The target is an ACT domain-containing protein from Methanococcaceae, and the sequence considered here may represent a single domain of it. Its binding site comprises an exposed strand, the helix beside it and an adjoining patch of sheet and loops.

The target sequence is: MEEEKFYVTQALSESEVFGKLRMLIAENVSGLYNLTVKNSLNHKFYSIKFVVKTKSENYAKLCELLQKNEIILVNCYELLFPSYKISINGDAENCLTVQKELLEILMEYGSVPIKSKLSSDEFIKGSLEIIVTNKDPSNCIKFLEIMRKNKDMEYKITPIAENEL

The starting design is an 80-residue minibinder: NDDFDPENFRFRYRYEDEEDDRSLYIEVEFRKGKFVVEVRRRHKKKLEVEQVTYPNFFSVEAYLLFEFGEEVAERLRRAR

In silico complex, binder last:
């Protein structure tokens, strides 16, 4: 018996599809999380993002149904657990300098990065957030070395629970 | 298209609006088997730098089309 897995779908549609999309998902999978449909007023597209928990066979069928309904699949991947949020705060220049290096180090370590975002107001302090899956970054020696060398940067690693999707 | 070598692919896009004191920088490169899209947005003294990874060129193209429109997406396609 195949176990259920979490699948992330990112897609585009030229027409409003929220009701139809919800019906297609409900008919084909047992769990739906975080369905978001956003309108791009400047480009006449709807951005679709959702997470489903289902068997790989059922997910493949869902993807086929989405395509038959003229939904363009942009990215489809299995969300591996555990997942982690790395929060880093420090000088904006230091956060900017390490942001790309941290992405590379985490990818090499095997903590599969999904996204990193740096925000700064006034170019003085930076807030850097990185989302990874698979491996716990607190066990990544190179990550720890970078954070130790940059004493002005404080960090926190928070696991992401399945119900927080 | 058939001769596309992602390891040698690099895309850069810059836009500045001096009147509103804002700028946009987009960089796309292929690293460790994935496309990495970096977007730097500045408005006055507020800065956001976002990095997102995608498995293939089509996903990057769709992302740029949605977020930034046809002109940016076309420039990406021409850089291929």
């Amino acid at each position: 018996m195949e176990e259920e897995k979490f699948y992330v779908t990112q897609a585009l549609s030229e027409s409003e599809v929220f009701g139809k999309l919800r019906m297609l998902i409900a008919e084909n999978v047992s769990g739906l999380y975080n369905l978001t449909v956003k309108n791009s007023l400047n480009h006449k597209f709807y951005s679709i993002k959702f997470v489903v928990k289902t068997k790989s066979e059922n997910y493949a069928k869902l993807c086929e149904l989405l395509q038959k309904n003229e939904i363009i699949l942009v990215n489809c991947y299995e969300l591996l657990f555990p997942s982690y949020k790395i929060s880093i705060n420090g000088d904006a220049e230091n956060c900017l300098t390490v942001q790309k290096e941290l992405l590379e180090i985490l990818m090499e370590y095997g903590s599969v990065p999904i996204k990193s975002k740096l925000s700064s107001d006034e170019f003085i302090k930076g807030s850097l957030e990185i989302i990874v899956t698979n491996k716990d970054p607190s066990n990544c020696i190179k990550f720890l070395e970078i954070m130790r060398k940059n004493k002005d940067m404080e960090y926190k690693i928070t696991p992401i629970a399945e119900n927080e999707l | 298209n058939d001769d596309f070598d992602p390891e040698n692919f690099r895309f850069r896009y810059r836009y500045e609006d001096e009147e509103d004191d804002r700028s946009l920088y987009i960089e796309v490169e292929f690293r460790k088997g994935k496309f990495v899209v970096e977007v730097r947005r500045r408005h006055k003294k507020k800065l956001e730098v976002e990095q997102v990874t995608y498995p293939n060129f089509f996903s990057v193209e769709a992302y740029l089309l949605f977020e930034f429109g046809e002109e940016v997406a076309e420039r990406l396609r021409r850089a291929r």

The binder's fourth strand pairs with the target strand around Ser116 to Ser120, while its first helix lies against target Val74 and Phe45. All structures and binding outcomes described here are computed, and none has been measured. Each variant adds mutations to the best binder so far, the incumbent, and is compared with it.

A62L, in the binder's first helix, lowers predicted binding relative to the starting design. Leucine touches target Val74 just as alanine does and finds no new partner, while binder Phe58 loses its contact with target Ile72. The branched side chain may disturb the seating of the helix.

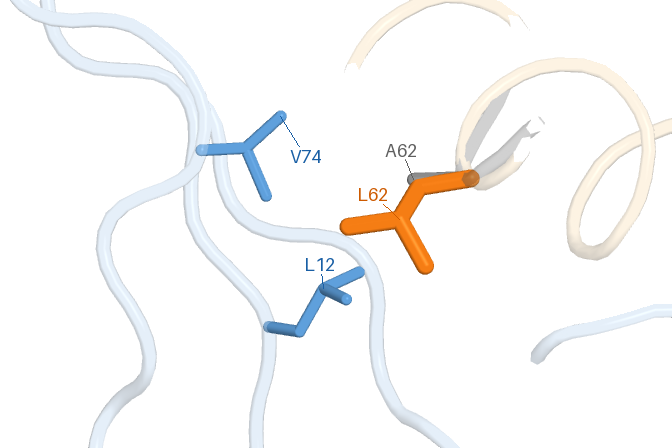
A62L is shown with target Leu12 and Val74, with the old side chain in gray, the new one in orange and target residues in blue. Only one of the repeated predictions is pictured each time, with dashes for its possible hydrogen bonds; the text follows the consensus of the predictions, so the two can differ.

T53V, in the fourth strand, is predicted to favor binding. Threonine hydrogen-bonds to the backbone of target Pro113, whereas valine packs against target Met107, Val112 and Ile114 and pairs its backbone with Ile114. Replacing a hydroxyl with a methyl group plausibly suits these nonpolar surroundings and extends the shared sheet. This variant becomes the incumbent.

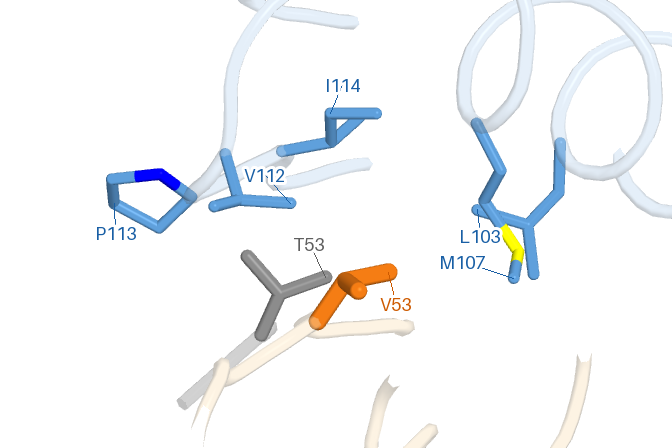
T53V is shown with target Leu103, Met107, Val112, Pro113 and Ile114.

With K44G applied to a binder loop, binding is expected to be reduced. Both residues only graze target Phe123, so the contacts do not explain the result. Glycine may make the loop too flexible.

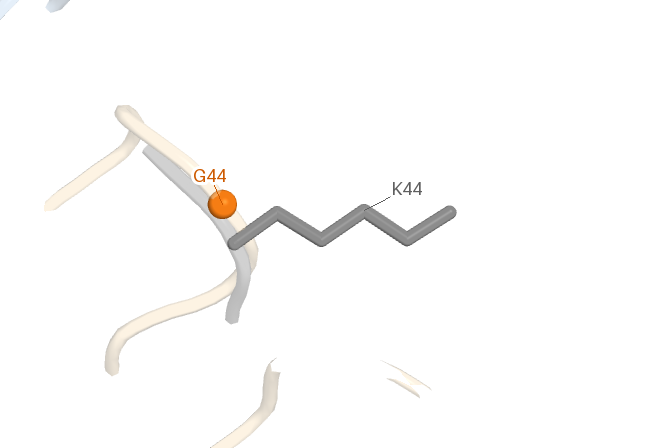
K44G is shown with no target residue close enough to be drawn.

Carrying R31K and E48F, the binder is predicted to bind less well than the incumbent. Lysine retains arginine's salt bridge to target Glu104. Phenylalanine at position 48, however, trades packing and a salt bridge with target Lys117 for contact with Ser119, and binder Glu50 also loses its bridge to Lys117. Leaving that lysine without its acidic partners is the likelier cost, although neither mutation is tried alone.

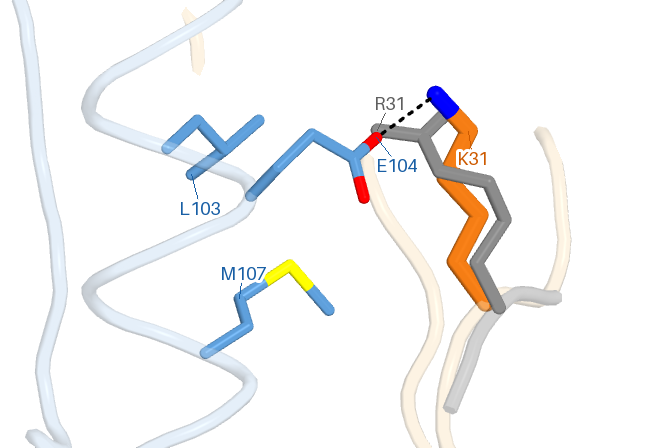
R31K is shown with target Leu103, Glu104 and Met107.

Together, K34Y, Q51Y, V52L and A62H strengthen the modelled interaction. Binder Tyr34 gives up lysine's hydrogen bond to the backbone of target Met107 and packs on both Met107 and Val112. Tyr51 loses a side-chain hydrogen bond to target Ser116 but keeps the backbone pairing, and its ring reaches Lys100 as well as Gln99 and Leu103.

Binder Leu52 rests on target Lys115, which valine only brushes, and His62 adds target Leu12 to the Val74 contact, so position 62 can evidently accommodate some larger residues. Broader packing appears to outweigh the lost polar contacts, including the bridge from binder Glu50 to target Lys117. No single mutation can be credited, and all four are carried forward.

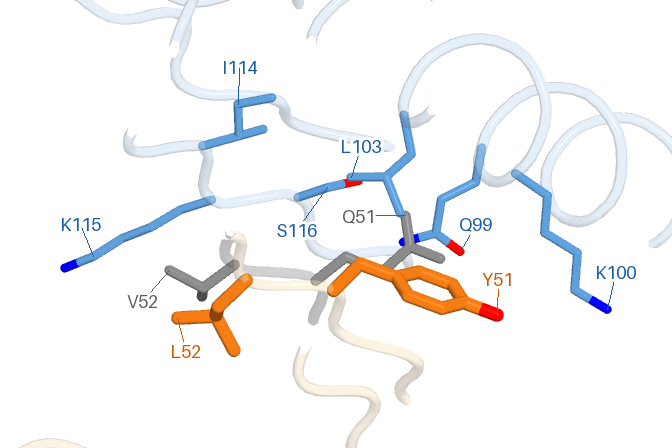
Q51Y and V52L are shown with target Gln99, Lys100, Leu103, Ile114, Lys115 and Ser116.

For Y51Q with P55L, predicted affinity declines from that of the incumbent. The restored glutamine keeps the strand pairing but no longer packs on target Lys100. In the following binder loop, leucine loses proline's marginal contact with target Asn75. The result is consistent with a useful ring at position 51, though removing a conformationally restricted proline could also matter.

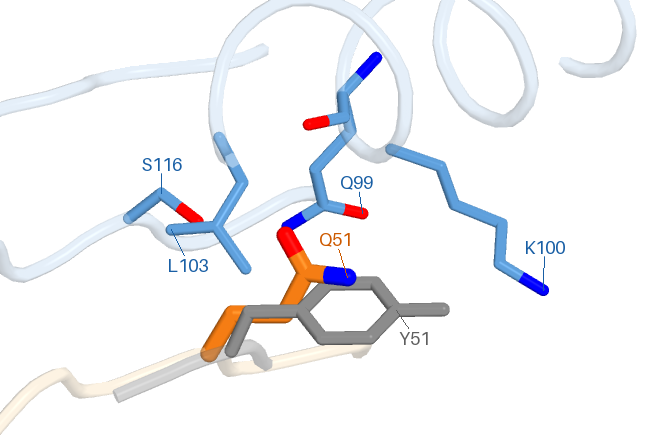
Y51Q is shown with target Gln99, Lys100, Leu103 and Ser116.

K32R, R40D, E48R and Y51H bring predicted binding down. Binder Arg32 exchanges a salt bridge with target Glu104 for packing on Glu108, and Asp40 removes a positive charge near target Lys100 without forming a lasting contact. Arg48 replaces the salt bridge to target Lys117 with a like-charge encounter. His51 hydrogen-bonds to target Gln99 and Ser116 but loses Lys100. The charge reversal at position 48 and the smaller ring are both plausible costs.

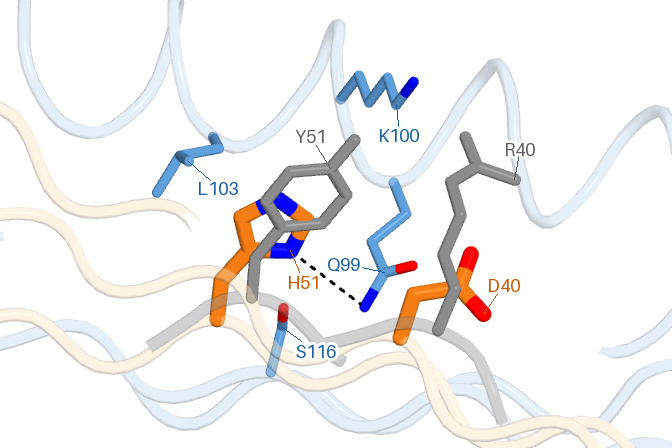
Y51H and R40D are shown with target Gln99, Lys100, Leu103 and Ser116.

The combination of K45E, Y51E, F58L and F66L is computed to be strongly unfavorable. Binder Glu45 places a negative charge beside target Glu122 and loses contact with Phe123. In the binder helix, Leu58 leaves target Val74, as does His62, and Leu66 keeps target Ser47 and gains Lys38 but loses Ser40 and Phe45. Glu51 forms a salt bridge with target Lys100, which apparently cannot offset the repulsion and the thinner helix packing.

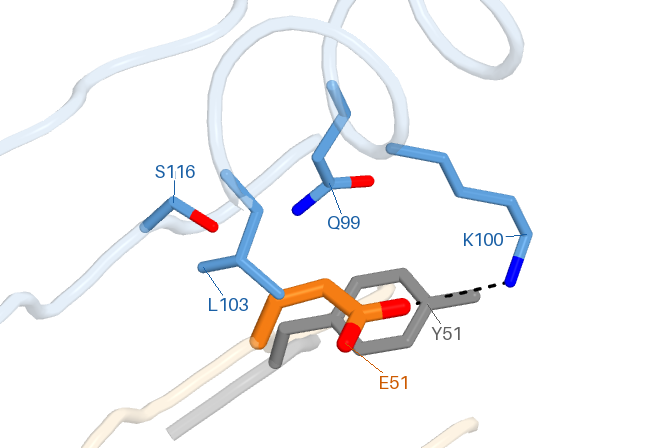
Y51E is shown with target Gln99, Lys100, Leu103 and Ser116.

With L52A, Y54F, F66Y and G69N applied, modelled binding is greatly reduced. Alanine gives up the packing on target Lys115, while position 54 remains only marginally in touch with target Asn75. Binder Tyr66 contacts target Leu12 and Ser47 but loses Ser40 and Phe45, and Asn69 settles against target His43. Binder Tyr51 also loses target Lys100. The added hydroxyl at position 66 may fit its site poorly, but the other mutations could share the blame.

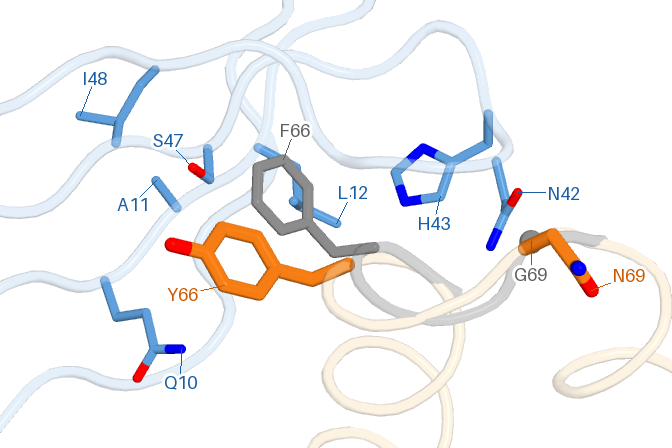
F66Y and G69N are shown with target Leu12, Asn42, His43 and Ser47, with the earlier binder laid onto the new pose.

Carrying F58Y and S59A, the binder is essentially unchanged in predicted binding. Tyrosine adds target Ile72 to the existing Val74 contact, while alanine loses serine's hydrogen bond to the Val74 backbone. The effects may cancel, or both may be minor. The incumbent is retained.

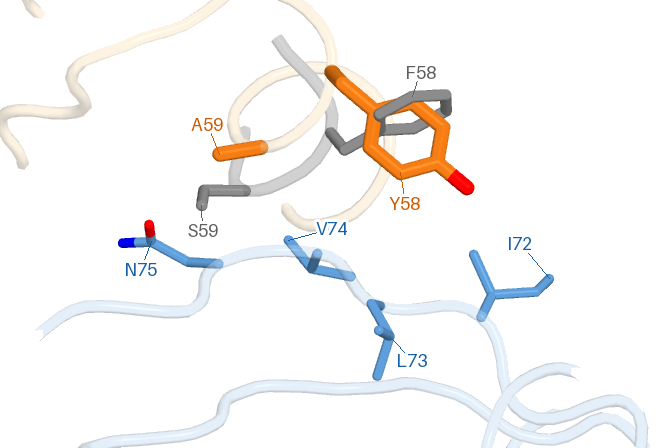
F58Y and S59A are shown with target Ile72, Leu73, Val74 and Asn75.

F58L and F68V together strengthen the predicted interaction. Leucine here preserves the packing on target Val74, and valine lightly touches target Leu41, where phenylalanine has no consistent contact. A salt bridge appears between binder Glu67 and target Lys38, suggesting that the smaller side chains let the helix settle differently. F58L also occurs in a much poorer variant above, so its value cannot be separated from its context. Both mutations enter the incumbent.

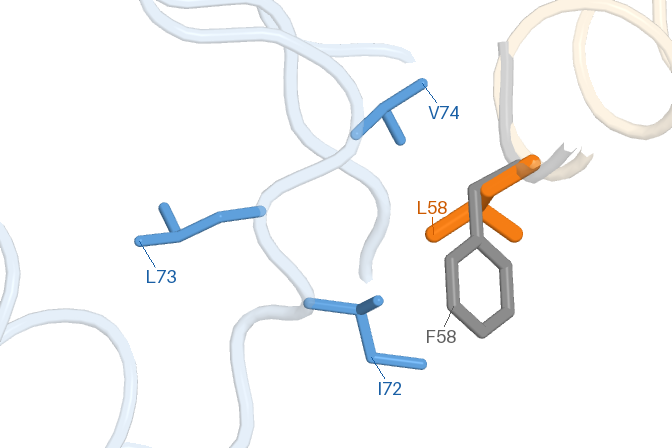
F58L is shown with target Ile72, Leu73 and Val74.

For R31Q, V36A, L47H and L65V, computed affinity falls far below that of the incumbent. Binder Gln31 loses the salt bridge to target Glu104, and the shorter Ala36 and Val65 no longer reach target Met107 and Phe45, respectively. His47 keeps the backbone pairing with target Ser120 and the contact with Phe123, and adds Glu122. The decline probably reflects losses accumulated across the interface, which include binder Tyr34 leaving target Val112.

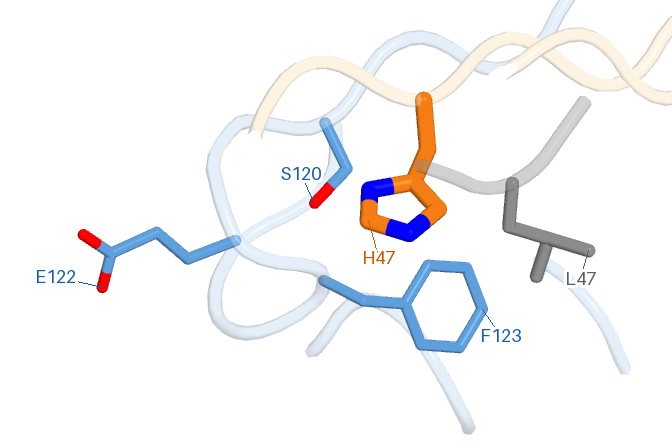
L47H is shown with target Ser120, Glu122 and Phe123.

K46I, E50Q, F66V and V68I send predicted binding sharply down. The variant cannot be placed on the target with confidence, so its contacts are unknown. In the incumbent, binder Lys46 lies against target Asp121, Glu50 against Lys117, and Val68 just touches Leu41. Binder Phe66 is enclosed by target Leu12, Lys38 to Ser40 and Phe45 to Ser47. Valine is unlikely to fill that space, making F66V a reasonable but unproven cause.

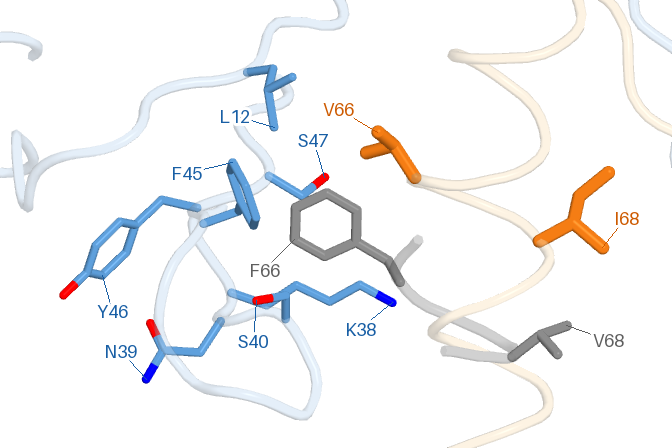
F66V and V68I are shown with target Leu12, Lys38, Ser40, Phe45 and Ser47, with the variant laid onto the earlier design's pose.

The set V49M, Y51V, L58V and V68I is predicted to be highly unfavorable. Methionine reproduces valine's contacts with target Leu96, Gln99 and Leu118. Binder Val51 keeps target Leu103 and the strand pairing but loses Gln99 and Lys100. Val58 scarcely reaches target Val74, and Ile68 loses the faint contact with Leu41. Reduced packing by both the strand and the helix is the likely explanation.

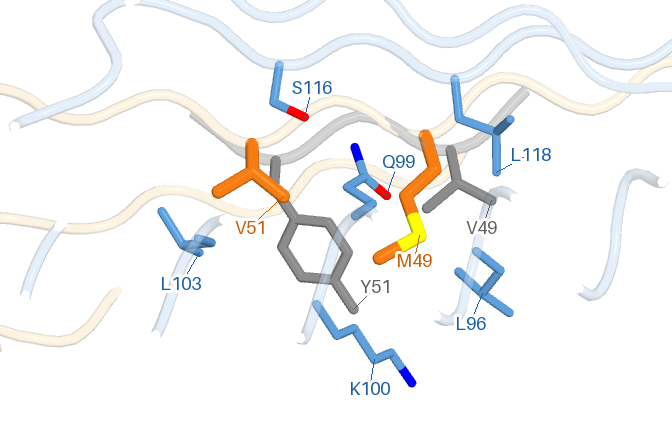
Y51V and V49M are shown with target Leu96, Gln99, Lys100, Leu103, Ser116 and Leu118.

With E50D applied alone, binding is expected to be much reduced. Aspartate keeps the contact with target Lys117 and even gains a salt bridge to it. However, binder Glu48 stops packing on Lys117, Val53 loses target Leu103, and Val49 exchanges packing on Leu96 for Gln99 and Leu118. The shorter side chain, which is generally less suited to strands, may distort the paired edge. An added salt bridge thus need not improve a design.

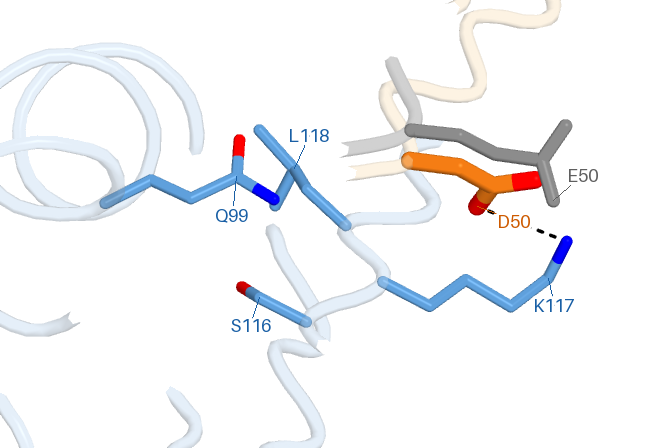
E50D is shown with target Gln99, Ser116, Lys117 and Leu118.

The best design overall carries K34Y, Q51Y, V52L, T53V, F58L, A62H and F68V. Its interface is modelled with confidence, and it is predicted to bind far better than the starting design.

Its sequence is: NDDFDPENFRFRYRYEDEEDDRSLYIEVEFRKGYFVVEVRRRHKKKLEVEYLVYPNFLSVEHYLLFEVGEEVAERLRRAR

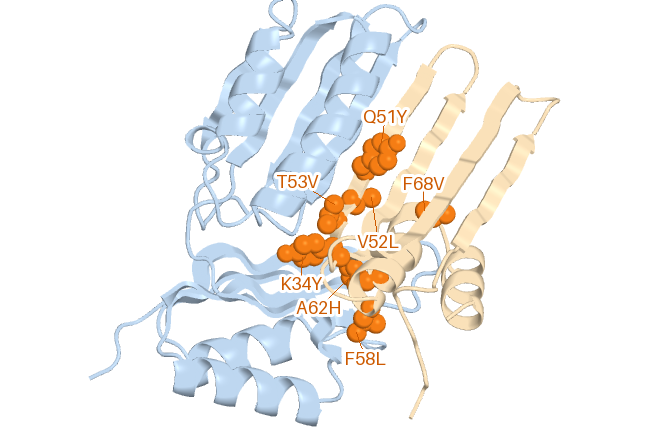
The final complex is shown with the target in pale blue, the binder in pale orange and the side chains that differ from the start as orange spheres.

The predictions favor a binder strand that pairs with target Ile114, Ser116, Leu118 and Ser120 and presents nonpolar side chains to the neighboring helix. Valine at binder position 53, against target Leu103, Met107, Val112 and Ile114, is the one gain isolated by a single mutation. Grouped mutations support Tyr51 across target Gln99, Lys100 and Leu103, Tyr34 and Val36 by Met107, and Leu52 on Lys115. On the binder helix, the preferred arrangement places Phe66 between target Leu12, Lys38 and Phe45, Leu65 on Phe45, and Leu58 and His62 on Val74.

Around this core, the modelled interface favors complementary charges, with binder Glu48 facing target Lys117, Arg31 and Lys32 facing Glu104, and Glu67 facing Lys38. The predictions argue against aspartate at binder position 50, glycine at 44 and leucine at 62. Less directly, they discourage replacing Tyr51 or Phe66, shortening Val36 or Leu65, and placing like charges beside target Lys117 or Glu122.